# Shaping a nanobody against a Bacteroidota endonuclease

This site on an endonuclease from Bacteroidota poses a mixed chemical problem. A loop exposes greasy side chains, while neighboring strands and helices place charged groups among nonpolar ones. A binder has to cover the hydrophobic surface without leaving polar groups buried and unpaired.

Target sequence: MSHYVYIIQSLIDFSFYKGYSADPVKRLKQHNEGDCHYSSTKTPWKLVYVELCNSKPEALKREKALKKYSHAQIENLIASSKNIIRKFISN

Starting nanobody: QVQLQESGGGLVEAGGSLRLSCLGSGLPSNFQAVGWFRQAPGKEREFVASIILSTGYTNYADSVKGRFTISRDNAKNTVYLQMSSLKPEDTAVYYCAGLNYRRLTVWGQGTQVTVSS

Co-folded model of the target and the binder:
């Protein structure tokens, strides 16, 4: 079972949402269908960041840390080599 | 390189109106959405308004609803923010920002809006 942290960005107010999932693409679809309480008011979202973690405890710890990042820190992270989003989307 | 440039800022009396422009190479085709943000001295940058370019759907911060209108002119590659009933509290540097499909937010350099009482 793969453990990913991911970041999505709202097209409504450009805010970021940080989460963890075994399937970030499926999770994005759930967010956009309004199935997630926290994200449903800001749909549509786009996937902007994916990072592989070694375990579920590490993914949860990483998710918590990312929630403390500033907007600028998130933008730097999205541009970084840690971002493996290309394995999940074509662009 | 994709760039955004704001214009139209200035000094205006309370109750007045001002229209900001955001001109961008690659608008609308390189962007999914465009937004206006503002930052007053000593405060965090805050969301003002946005438009989703494929649908034309708009959204506004509560503090500006009914007073500000975001719109676009695809022929001129420009997004506008029409500001009416301006208040001293609207004084800020206004930034245009775009979400392109390359996962990066593109920011303009900002334009100063000053509302005098």
């Amino acid at each position: 079972m793969s453990h990913y942290v991911y970041i999505i960005q709202s097209l409504i107010d450009f805010s970021f949402y940080k989460g963890y999932s075994a399937d970030p693409v499926k999770r994005l679809k759930q967010h956009n269908e309004g199935d997630c309480h926290y994200s449903s008011t800001k749909t549509p979202w786009k996937l902007v960041y994916v990072e592989l973690c070694n375990s579920k405890p590490e993914a949860l710890k990483r998710e918590k840390a990312l929630k403390k990042y500033s907007h600028a820190q998130i933008e730097n992270l999205i541009a970084s080599s840690k971002n493996i989003i290309r394995k999940f989307i074509s662009n | 390189q994709v760039q955004l440039q704001e214009s139209g800022g200035g000094l205006v009396e309370a109750g007045g109106s001002l229209r900001l422009s955001c001109l961008g190479s690659g608008l609308p085709s390189n962007f999914q959405a465009v937004g206006w943000f503002r930052q007053a001295p000593g405060k965090e940058r805050e969301f003002v308004a946005s438009i989703i370019l494929s649908t034309g759907y708009t959204n506004y911060a509560d503090s500006v609803k009914g007073r500000f209108t975001i719109s676009r002119d695809n022929a001129k590659n420009t997004v506008y923010l029409q500001m009416s009933s301006l208040k001293p509290e609207d004084t800020a540097v206004y930034y245009c920002a775009g979400l392109n499909y390359r996962r990066l937010t593109v920011w303009g350099q900002g334009t100063q809006v000053t509302v005098s009482s």

All structures and binding outcomes here are computed, and none has been checked by experiment. Numbering runs sequentially along each chain, without an antibody scheme. Every swap is in the nanobody, and each mutant is compared with the parent sequence, the best design so far.

## Around the target's exposed loop

Mutant 1. Leu99 rests against target Gln9, Leu11 and Phe14, and Thr105 hydrogen-bonds to that glutamine. What happens with tryptophan in place of Leu99 and glutamine in place of Thr105?

Result: The mutant is far inferior by the score, and the model cannot place it reliably. The bulky indole may crowd the loop, although either swap could be responsible.

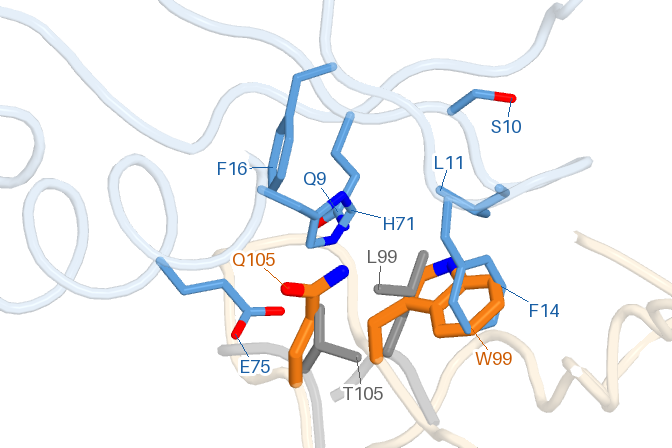
Trp99 and Gln105 are overlaid on the parent's pose near target Gln9, Leu11, Phe14 and Glu75, with old side chains gray, new ones orange and target residues blue. Throughout, dashed lines are the polar contacts of just the one model drawn; the text follows the consensus of the predictions, so the two can differ.

Mutant 2. Gly35 grazes target Phe14, Ser50 hydrogen-bonds to the backbone of target Ile12, Leu99 meets target Gln9, Leu11 and Phe14, and the Asn100 backbone bonds to target Lys46. What follows from isoleucine in place of Gly35, aspartate in place of Ser50, arginine in place of Leu99 and lysine in place of Asn100?

Result: By the model, binding is much less likely. No dependable arrangement emerges, perhaps because burying new charges beside a greasy loop is costly.

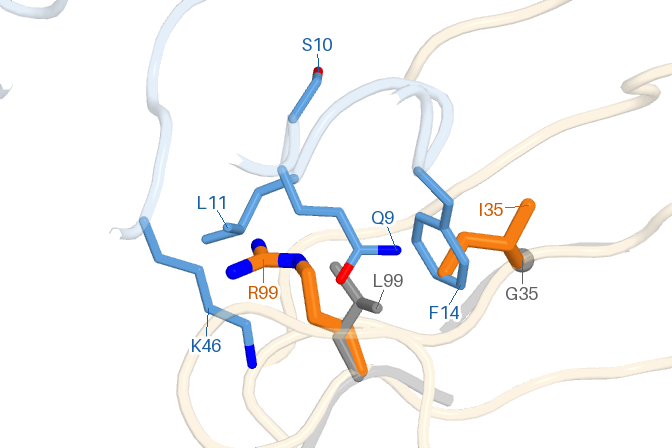
Arg99 and Ile35 are set on the parent's pose near target Gln9, Leu11 and Phe14.

Mutant 3. Gln32 touches target Leu11 and bonds to target Lys46, Asn59 lies against target Ile12, and Ala97 and Leu99 share target Phe14. How does the design fare with glutamate in place of Gln32, glutamine in place of Asn59, tryptophan in place of Ala97 and phenylalanine in place of Leu99?

Result: It is greatly inferior by the score, and its placement is uncertain. Two added aromatic side chains may overfill the space around target Phe14.

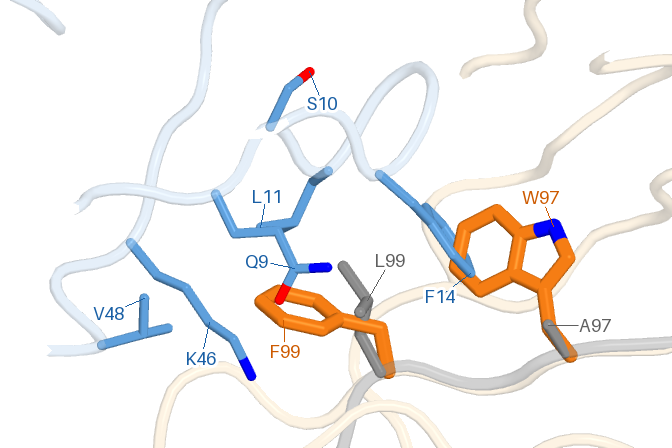
Phe99 and Trp97 are overlaid on the parent's pose beside target Leu11 and Phe14.

Mutant 4. Ile52 contacts target Leu11 and Pro44, and Ala97 meets target Phe14, which Val34 and Gly98 only brush. What about threonine in place of Val34, glutamine in place of Ile52 and serine in place of both Ala97 and Gly98?

Result: The model makes this mutant far less likely to bind and settles on no convincing complex. All four swaps add polarity, which plausibly suits these nonpolar partners poorly.

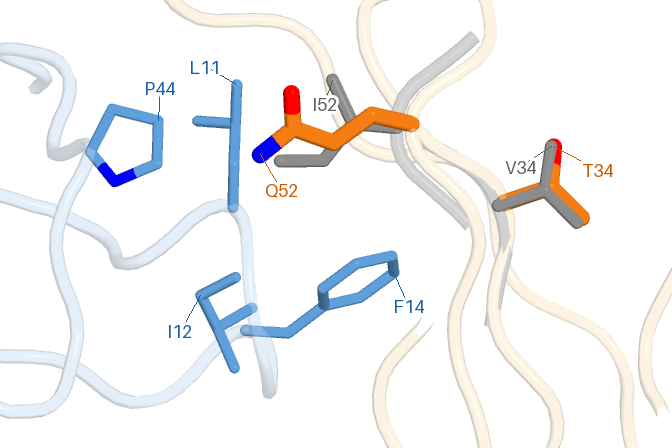
Gln52 and Thr34 appear on the parent's pose with target Leu11, Phe14 and Pro44.

## CDR3 along the strand and helices

Mutant 5. Tyr101 has no consistent partner, and Leu104 skims target Glu75, Ile78 and Ala79. What is the effect of histidine in place of Tyr101 and isoleucine in place of Leu104?

Result: The pair is inferior by the score. Neither new residue keeps a steady contact, so isoleucine's different branching may cost a light touch on the helix.

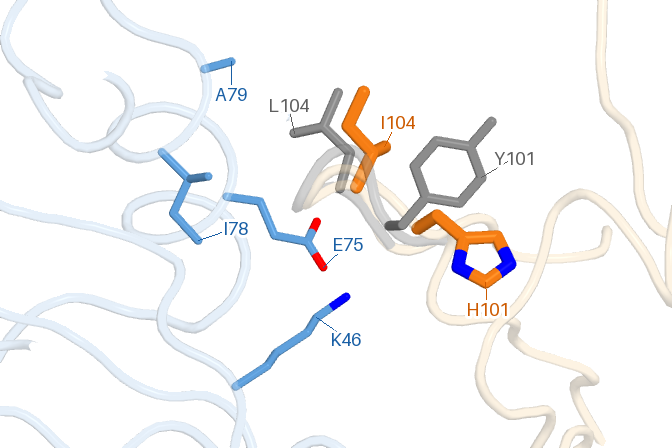
Ile104 and His101 are shown with target Lys46, Glu75, Ile78 and Ala79.

Mutant 6. The Asn100 backbone bonds to target Lys46. Arg103 lies against target Val48 and Ile85, bonds to the backbone of target Asn91 and sits near target Arg86. What comes of threonine in place of both Asn100 and Arg103?

Result: This mutant is superior by the score and becomes the parent sequence. Thr100 keeps the backbone bond, while Thr103 keeps both nonpolar contacts and gives up the bond to target Asn91. Relief of repulsion between the arginines is a likely contributor, though the swaps are not tested separately.

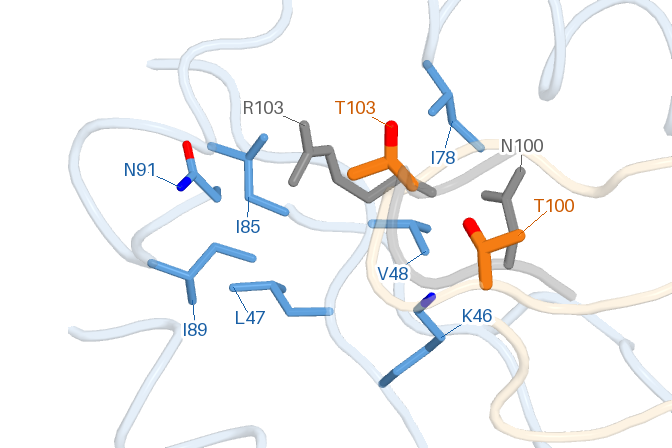
Thr103 and Thr100 are shown with target Lys46, Val48, Ile85 and Asn91.

## CDR2 and the rim of the site

Mutant 7. Ser50 bonds to the backbone of target Ile12, and Asn59 leans on the same residue. Ala97 meets target Phe14, and the Arg102 backbone bonds to target Lys46. What happens with histidine in place of Ser50, serine in place of Asn59, glycine in place of Ala97 and alanine in place of Arg102?

Result: Binding becomes far less likely by the model, which finds no trustworthy placement. Histidine may not fit where serine bonds, and the smaller residues may remove useful packing.

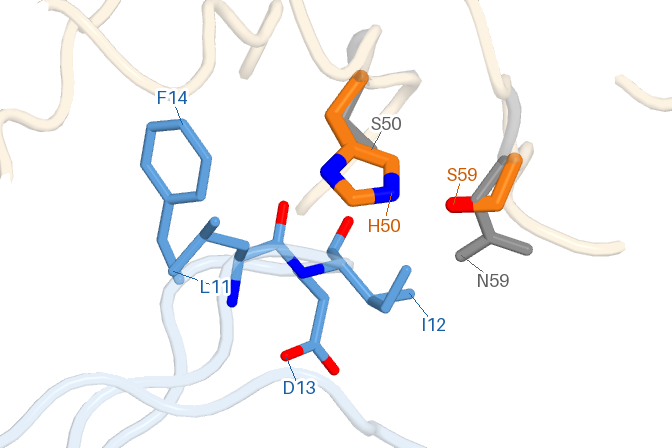
His50 and Ser59 are laid on the parent's pose beside target Ile12 and Asp13.

Mutant 8. Tyr57 rests on target Ile12, while Tyr101 just reaches target Lys46 and Asn91. How does the design respond to arginine in place of Tyr57 and phenylalanine in place of Tyr101?

Result: It is about level by the score, so neither swap is kept. Arg57 retains its neighbor and adds a bond to the backbone of target Thr43, Phe101 stays peripheral, and Gln32 gains contact with target Leu11. These extra contacts bring no clear predicted benefit.

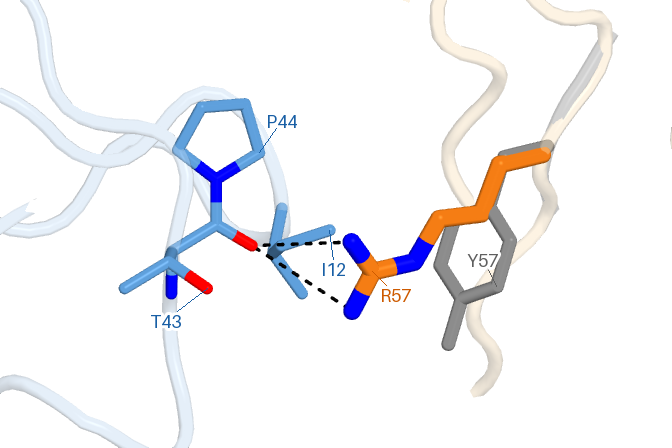
Arg57 is shown with target Ile12, Thr43 and Pro44.

## CDR1 and CDR3 across the center

Mutant 9. Val34 and Gly98 brush target Phe14, Tyr101 skims target Lys46 and Asn91, and Leu104 now sits against target Ile78 and Ala79. What follows from proline in place of Val34, leucine in place of Gly98, methionine in place of Tyr101 and glutamine in place of Leu104?

Result: By the score this is far inferior, with no reliable complex to inspect. Proline could distort the nanobody's strand, and glutamine may suit the nonpolar helix patch poorly.

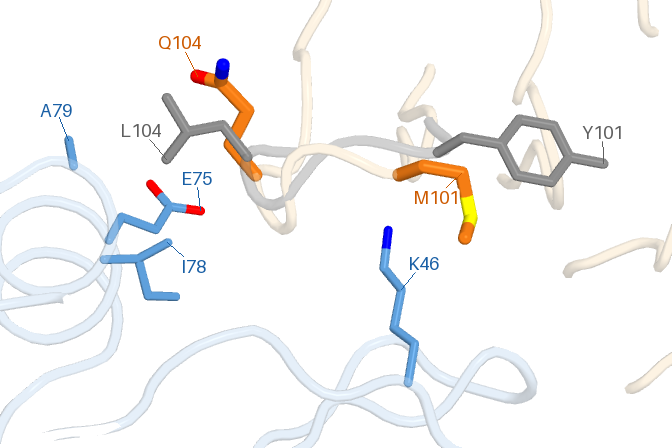
Gln104 and Met101 are overlaid on the parent's pose near target Lys46, Ile78 and Ala79.

Mutant 10. Gly35 grazes target Phe14, and Ala97 presses against it. What about alanine in place of Gly35 and glycine in place of Ala97?

Result: The mutant is much less likely to bind, by the model. It docks differently, with neither position steadily touching the target. The swaps amount to moving a methyl group, suggesting that the space for target Phe14 needs a precise shape.

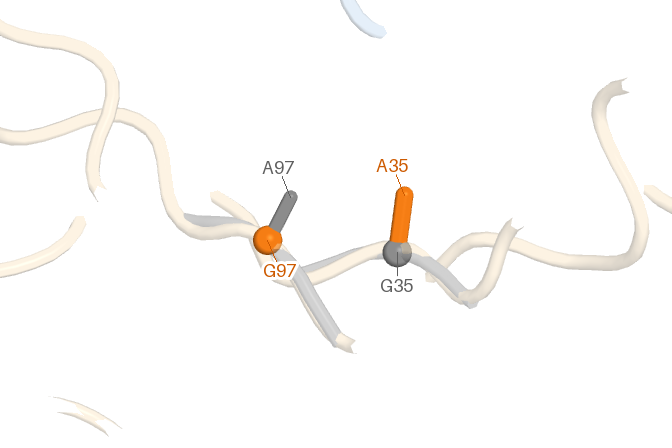
Gly97 and Ala35 are shown with the parent nanobody laid onto the mutant's pose.

Mutant 11. Asn30 has no regular partner, and Leu99 meets target Gln9, Leu11 and Phe14. Tyr101 skims target Lys46 and Asn91, and Thr103 contacts target Val48 and Ile85. What comes of threonine in place of Asn30, isoleucine in place of Leu99, phenylalanine in place of Tyr101 and glycine in place of Thr103?

Result: By the model it is more likely to bind, and all four swaps enter the parent sequence. Ile99 keeps leucine's partners, Gly103 touches only lightly, and Thr30 stays unengaged. The Phe101 backbone takes over bonding to target Lys46 from Thr100 and Arg102. Gln32 gains packing on that lysine and Asn59 bonds to the backbone of target Ile12, although Arg102 now approaches the like charge of target Arg86. Glycine may let CDR3 settle differently, but no single swap can take the credit.

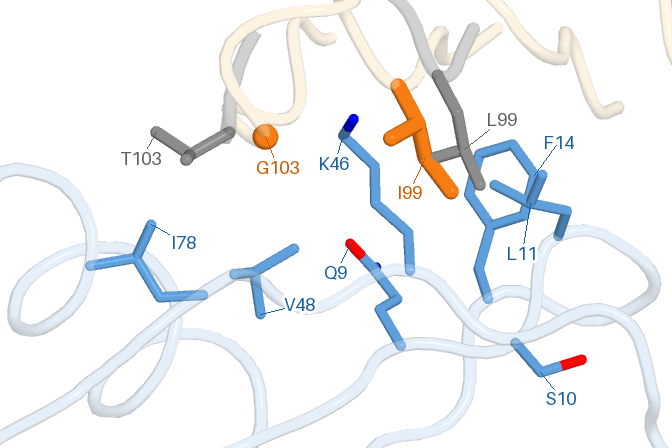
Ile99 and Gly103 are shown with target Gln9, Leu11, Phe14, Lys46 and Val48.

Mutant 12. Gly35 brushes target Phe14, and Asn59 bonds to target Ile12. Ile99 meets target Gln9, Leu11 and Phe14, and Leu104 covers target Ile78 and Ala79. What happens with leucine in place of both Gly35 and Asn59, histidine in place of Ile99 and phenylalanine in place of Leu104?

Result: The design is greatly inferior by the score, and its docking is unresolved. Crowding around target Phe14 is plausible, and leucine cannot make asparagine's side-chain hydrogen bonds.

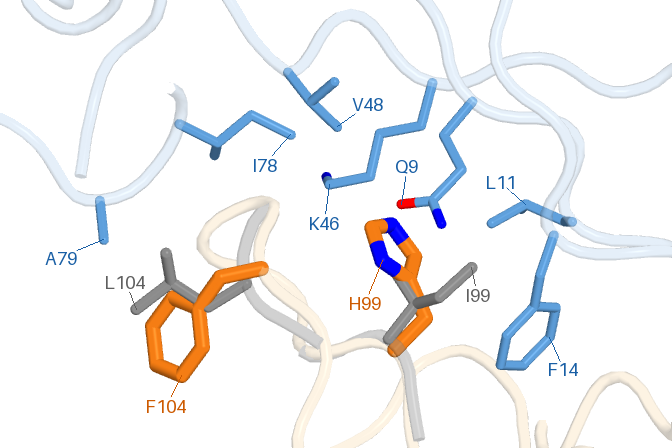
His99 and Phe104 are set on the parent's pose near target Leu11, Phe14, Ile78 and Ala79.

Mutant 13. Thr30 lacks a steady contact, and Gln32 bonds to target Lys46. Ala33 meets target Leu11 and Phe14, and Ile52 meets target Leu11 and Pro44. What is the effect of isoleucine in place of Thr30, glutamate in place of Gln32 and arginine in place of both Ala33 and Ile52?

Result: The model rates binding far less likely and offers no secure placement. Glutamate could in principle pair with the lysine, but two long cations on a hydrophobic patch probably outweigh any benefit.

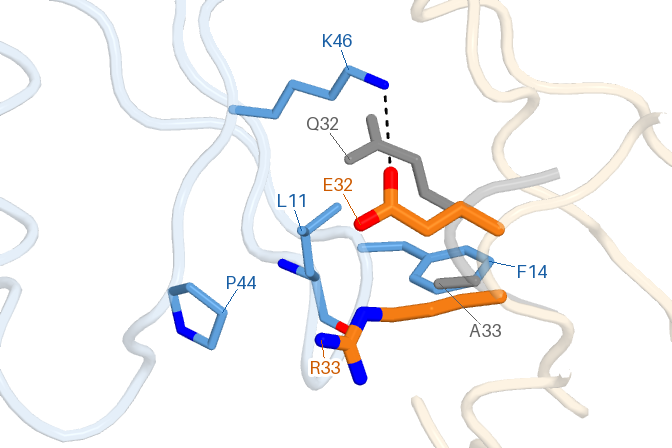
Arg33 and Glu32 are shown with target Leu11, Phe14, Pro44 and Lys46.

## The length of CDR3 and the loop-facing surface

Mutant 14. Ile99 contacts target Gln9, Leu11 and Phe14. Thr100 grazes target Lys46, to which the Phe101 backbone bonds, and Leu104 rests on target Ile78 and Ala79. How does the design fare with leucine in place of Ile99, asparagine in place of Thr100, tyrosine in place of Phe101 and proline in place of Leu104?

Result: It is far inferior by the score and cannot be positioned with confidence. Three swaps restore starting residues, so suspicion falls on proline, which restricts the backbone and removes leucine's reach.

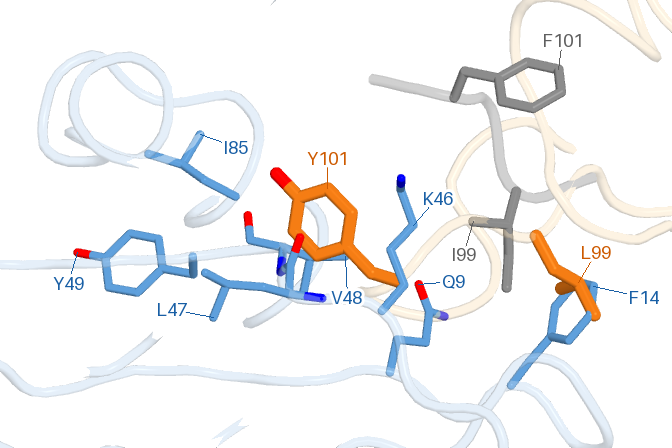
Tyr101 and Leu99 appear on the parent's pose with target Gln9, Phe14, Lys46 and Val48.

Mutant 15. Arg102 sits near target Arg86, and Gly103 lightly touches target Gln9, Lys46, Val48 and Ile78. What follows from lysine in place of Arg102 and alanine in place of Gly103?

Result: Binding is less likely, by the model. Lys102 has no stable partner and Ala103 meets target Val48, but Leu104 loses target Ile78. Even an added methyl group may shift this turn away from the helix.

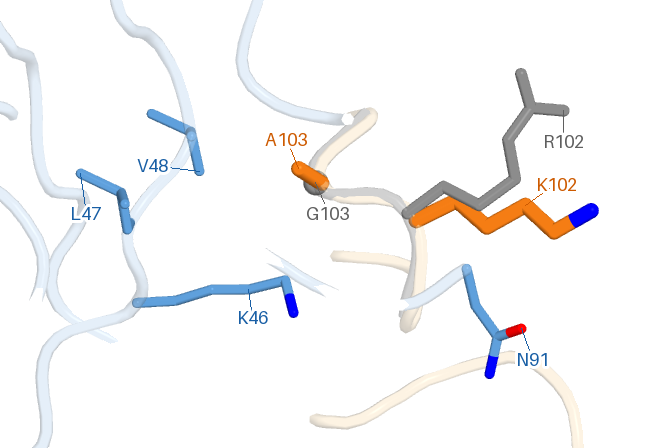
Ala103 and Lys102 are shown with target Lys46, Val48 and Asn91.

Mutant 16. Ile99 lies against target Gln9, Leu11 and Phe14, while Gly103 skims target Val48 and its surroundings. What about threonine in place of Ile99 and lysine in place of Gly103?

Result: By the score, the mutant is far inferior. Thr99 trades target Gln9 for target Lys46, Lys103 reaches target Val48 and Ile85, and Thr100 regains its backbone bond. However, Gln32 stops packing against target Lys46, Ile52 loses target Leu11, and Asn59 loses its bond to target Ile12. The local gains seem to come at the expense of the wider fit.

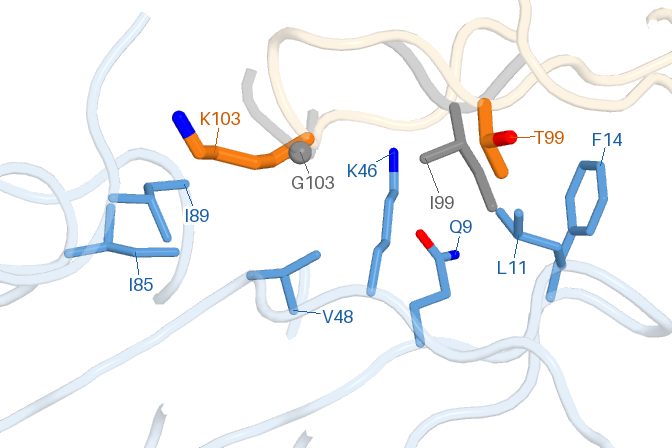
Thr99 and Lys103 are shown with target Leu11, Phe14, Lys46, Val48 and Ile85.

Mutant 17. Asn59 touches target Ile12 and bonds to its backbone, and Thr105 now leans on target Glu75. What comes of threonine in place of Asn59 and isoleucine in place of Thr105?

Result: The model finds this design much less likely to bind. Thr59 keeps the contact without the bond, and Ile105 lies against target Gln9 and Glu75. The lost bond and a greasy group covering polar partners could both contribute.

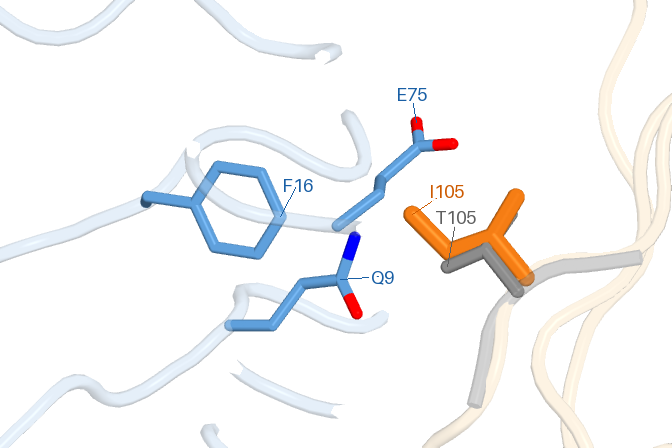
Ile105 is shown with target Gln9, Phe16 and Glu75.

Mutant 18. Gly35 brushes target Phe14 and Ala97 rests on it. Ser50 bonds to the backbone of target Ile12, and Arg102 is near target Arg86. What happens with serine in place of Gly35, phenylalanine in place of Ser50, proline in place of Ala97 and histidine in place of Arg102?

Result: This combination is greatly inferior by the score and yields no dependable complex. Phenylalanine lacks serine's hydroxyl, and proline may deform the surface that receives target Phe14.

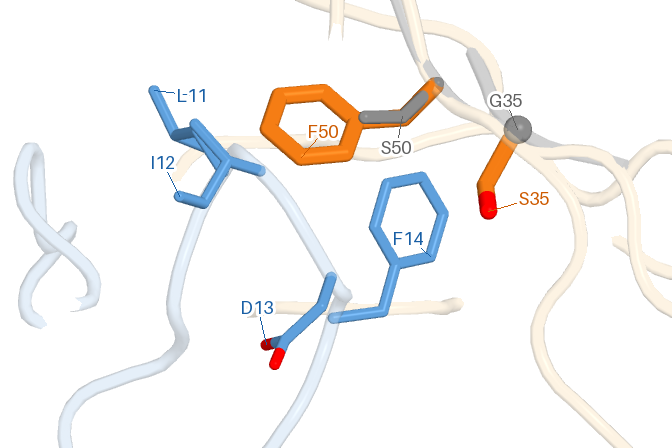
Phe50 and Ser35 are overlaid on the parent's pose beside target Ile12, Asp13 and Phe14.

## The whole interface

The best design is mutant 11, far superior to the starting nanobody by the score and confidently placed in the model. It carries Thr30, Ile99, Thr100, Phe101 and Gly103.

Final sequence: QVQLQESGGGLVEAGGSLRLSCLGSGLPSTFQAVGWFRQAPGKEREFVASIILSTGYTNYADSVKGRFTISRDNAKNTVYLQMSSLKPEDTAVYYCAGITFRGLTVWGQGTQVTVSS

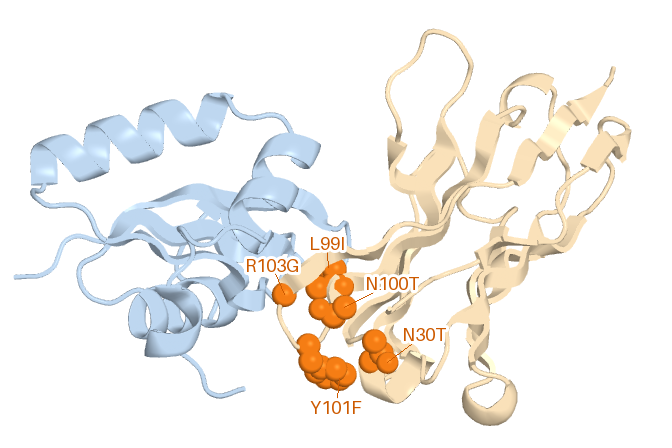
The final complex has the target in pale blue and the nanobody in pale orange, with side chains that differ from the start as orange spheres.

The predictions favor a closely fitted nonpolar surface around target Leu11 and Phe14: small Ala33, Gly35 and Ala97, aromatic Phe37, aliphatic Ile52, and isoleucine or leucine at position 99. At target Ile12, they favor packing from Phe47 and short polar side chains, Ser50 and Asn59, that bond to the target's backbone.

Beyond the loop, Gln32 and the CDR3 backbone hold target Lys46. The favored turn has glycine at 103, followed by Leu104 against target Ile78 and Ala79, while Thr105 and the hydrogen-bonding Trp107 meet target Glu75.

Because the swaps come in groups, lessons about single positions remain inferences. Taken together, the predictions favor avoiding bulk or charge against the hydrophobic loop, proline in the contacting segments, a long cation at position 103, and any swap that sacrifices the bonds to the backbone of target Ile12.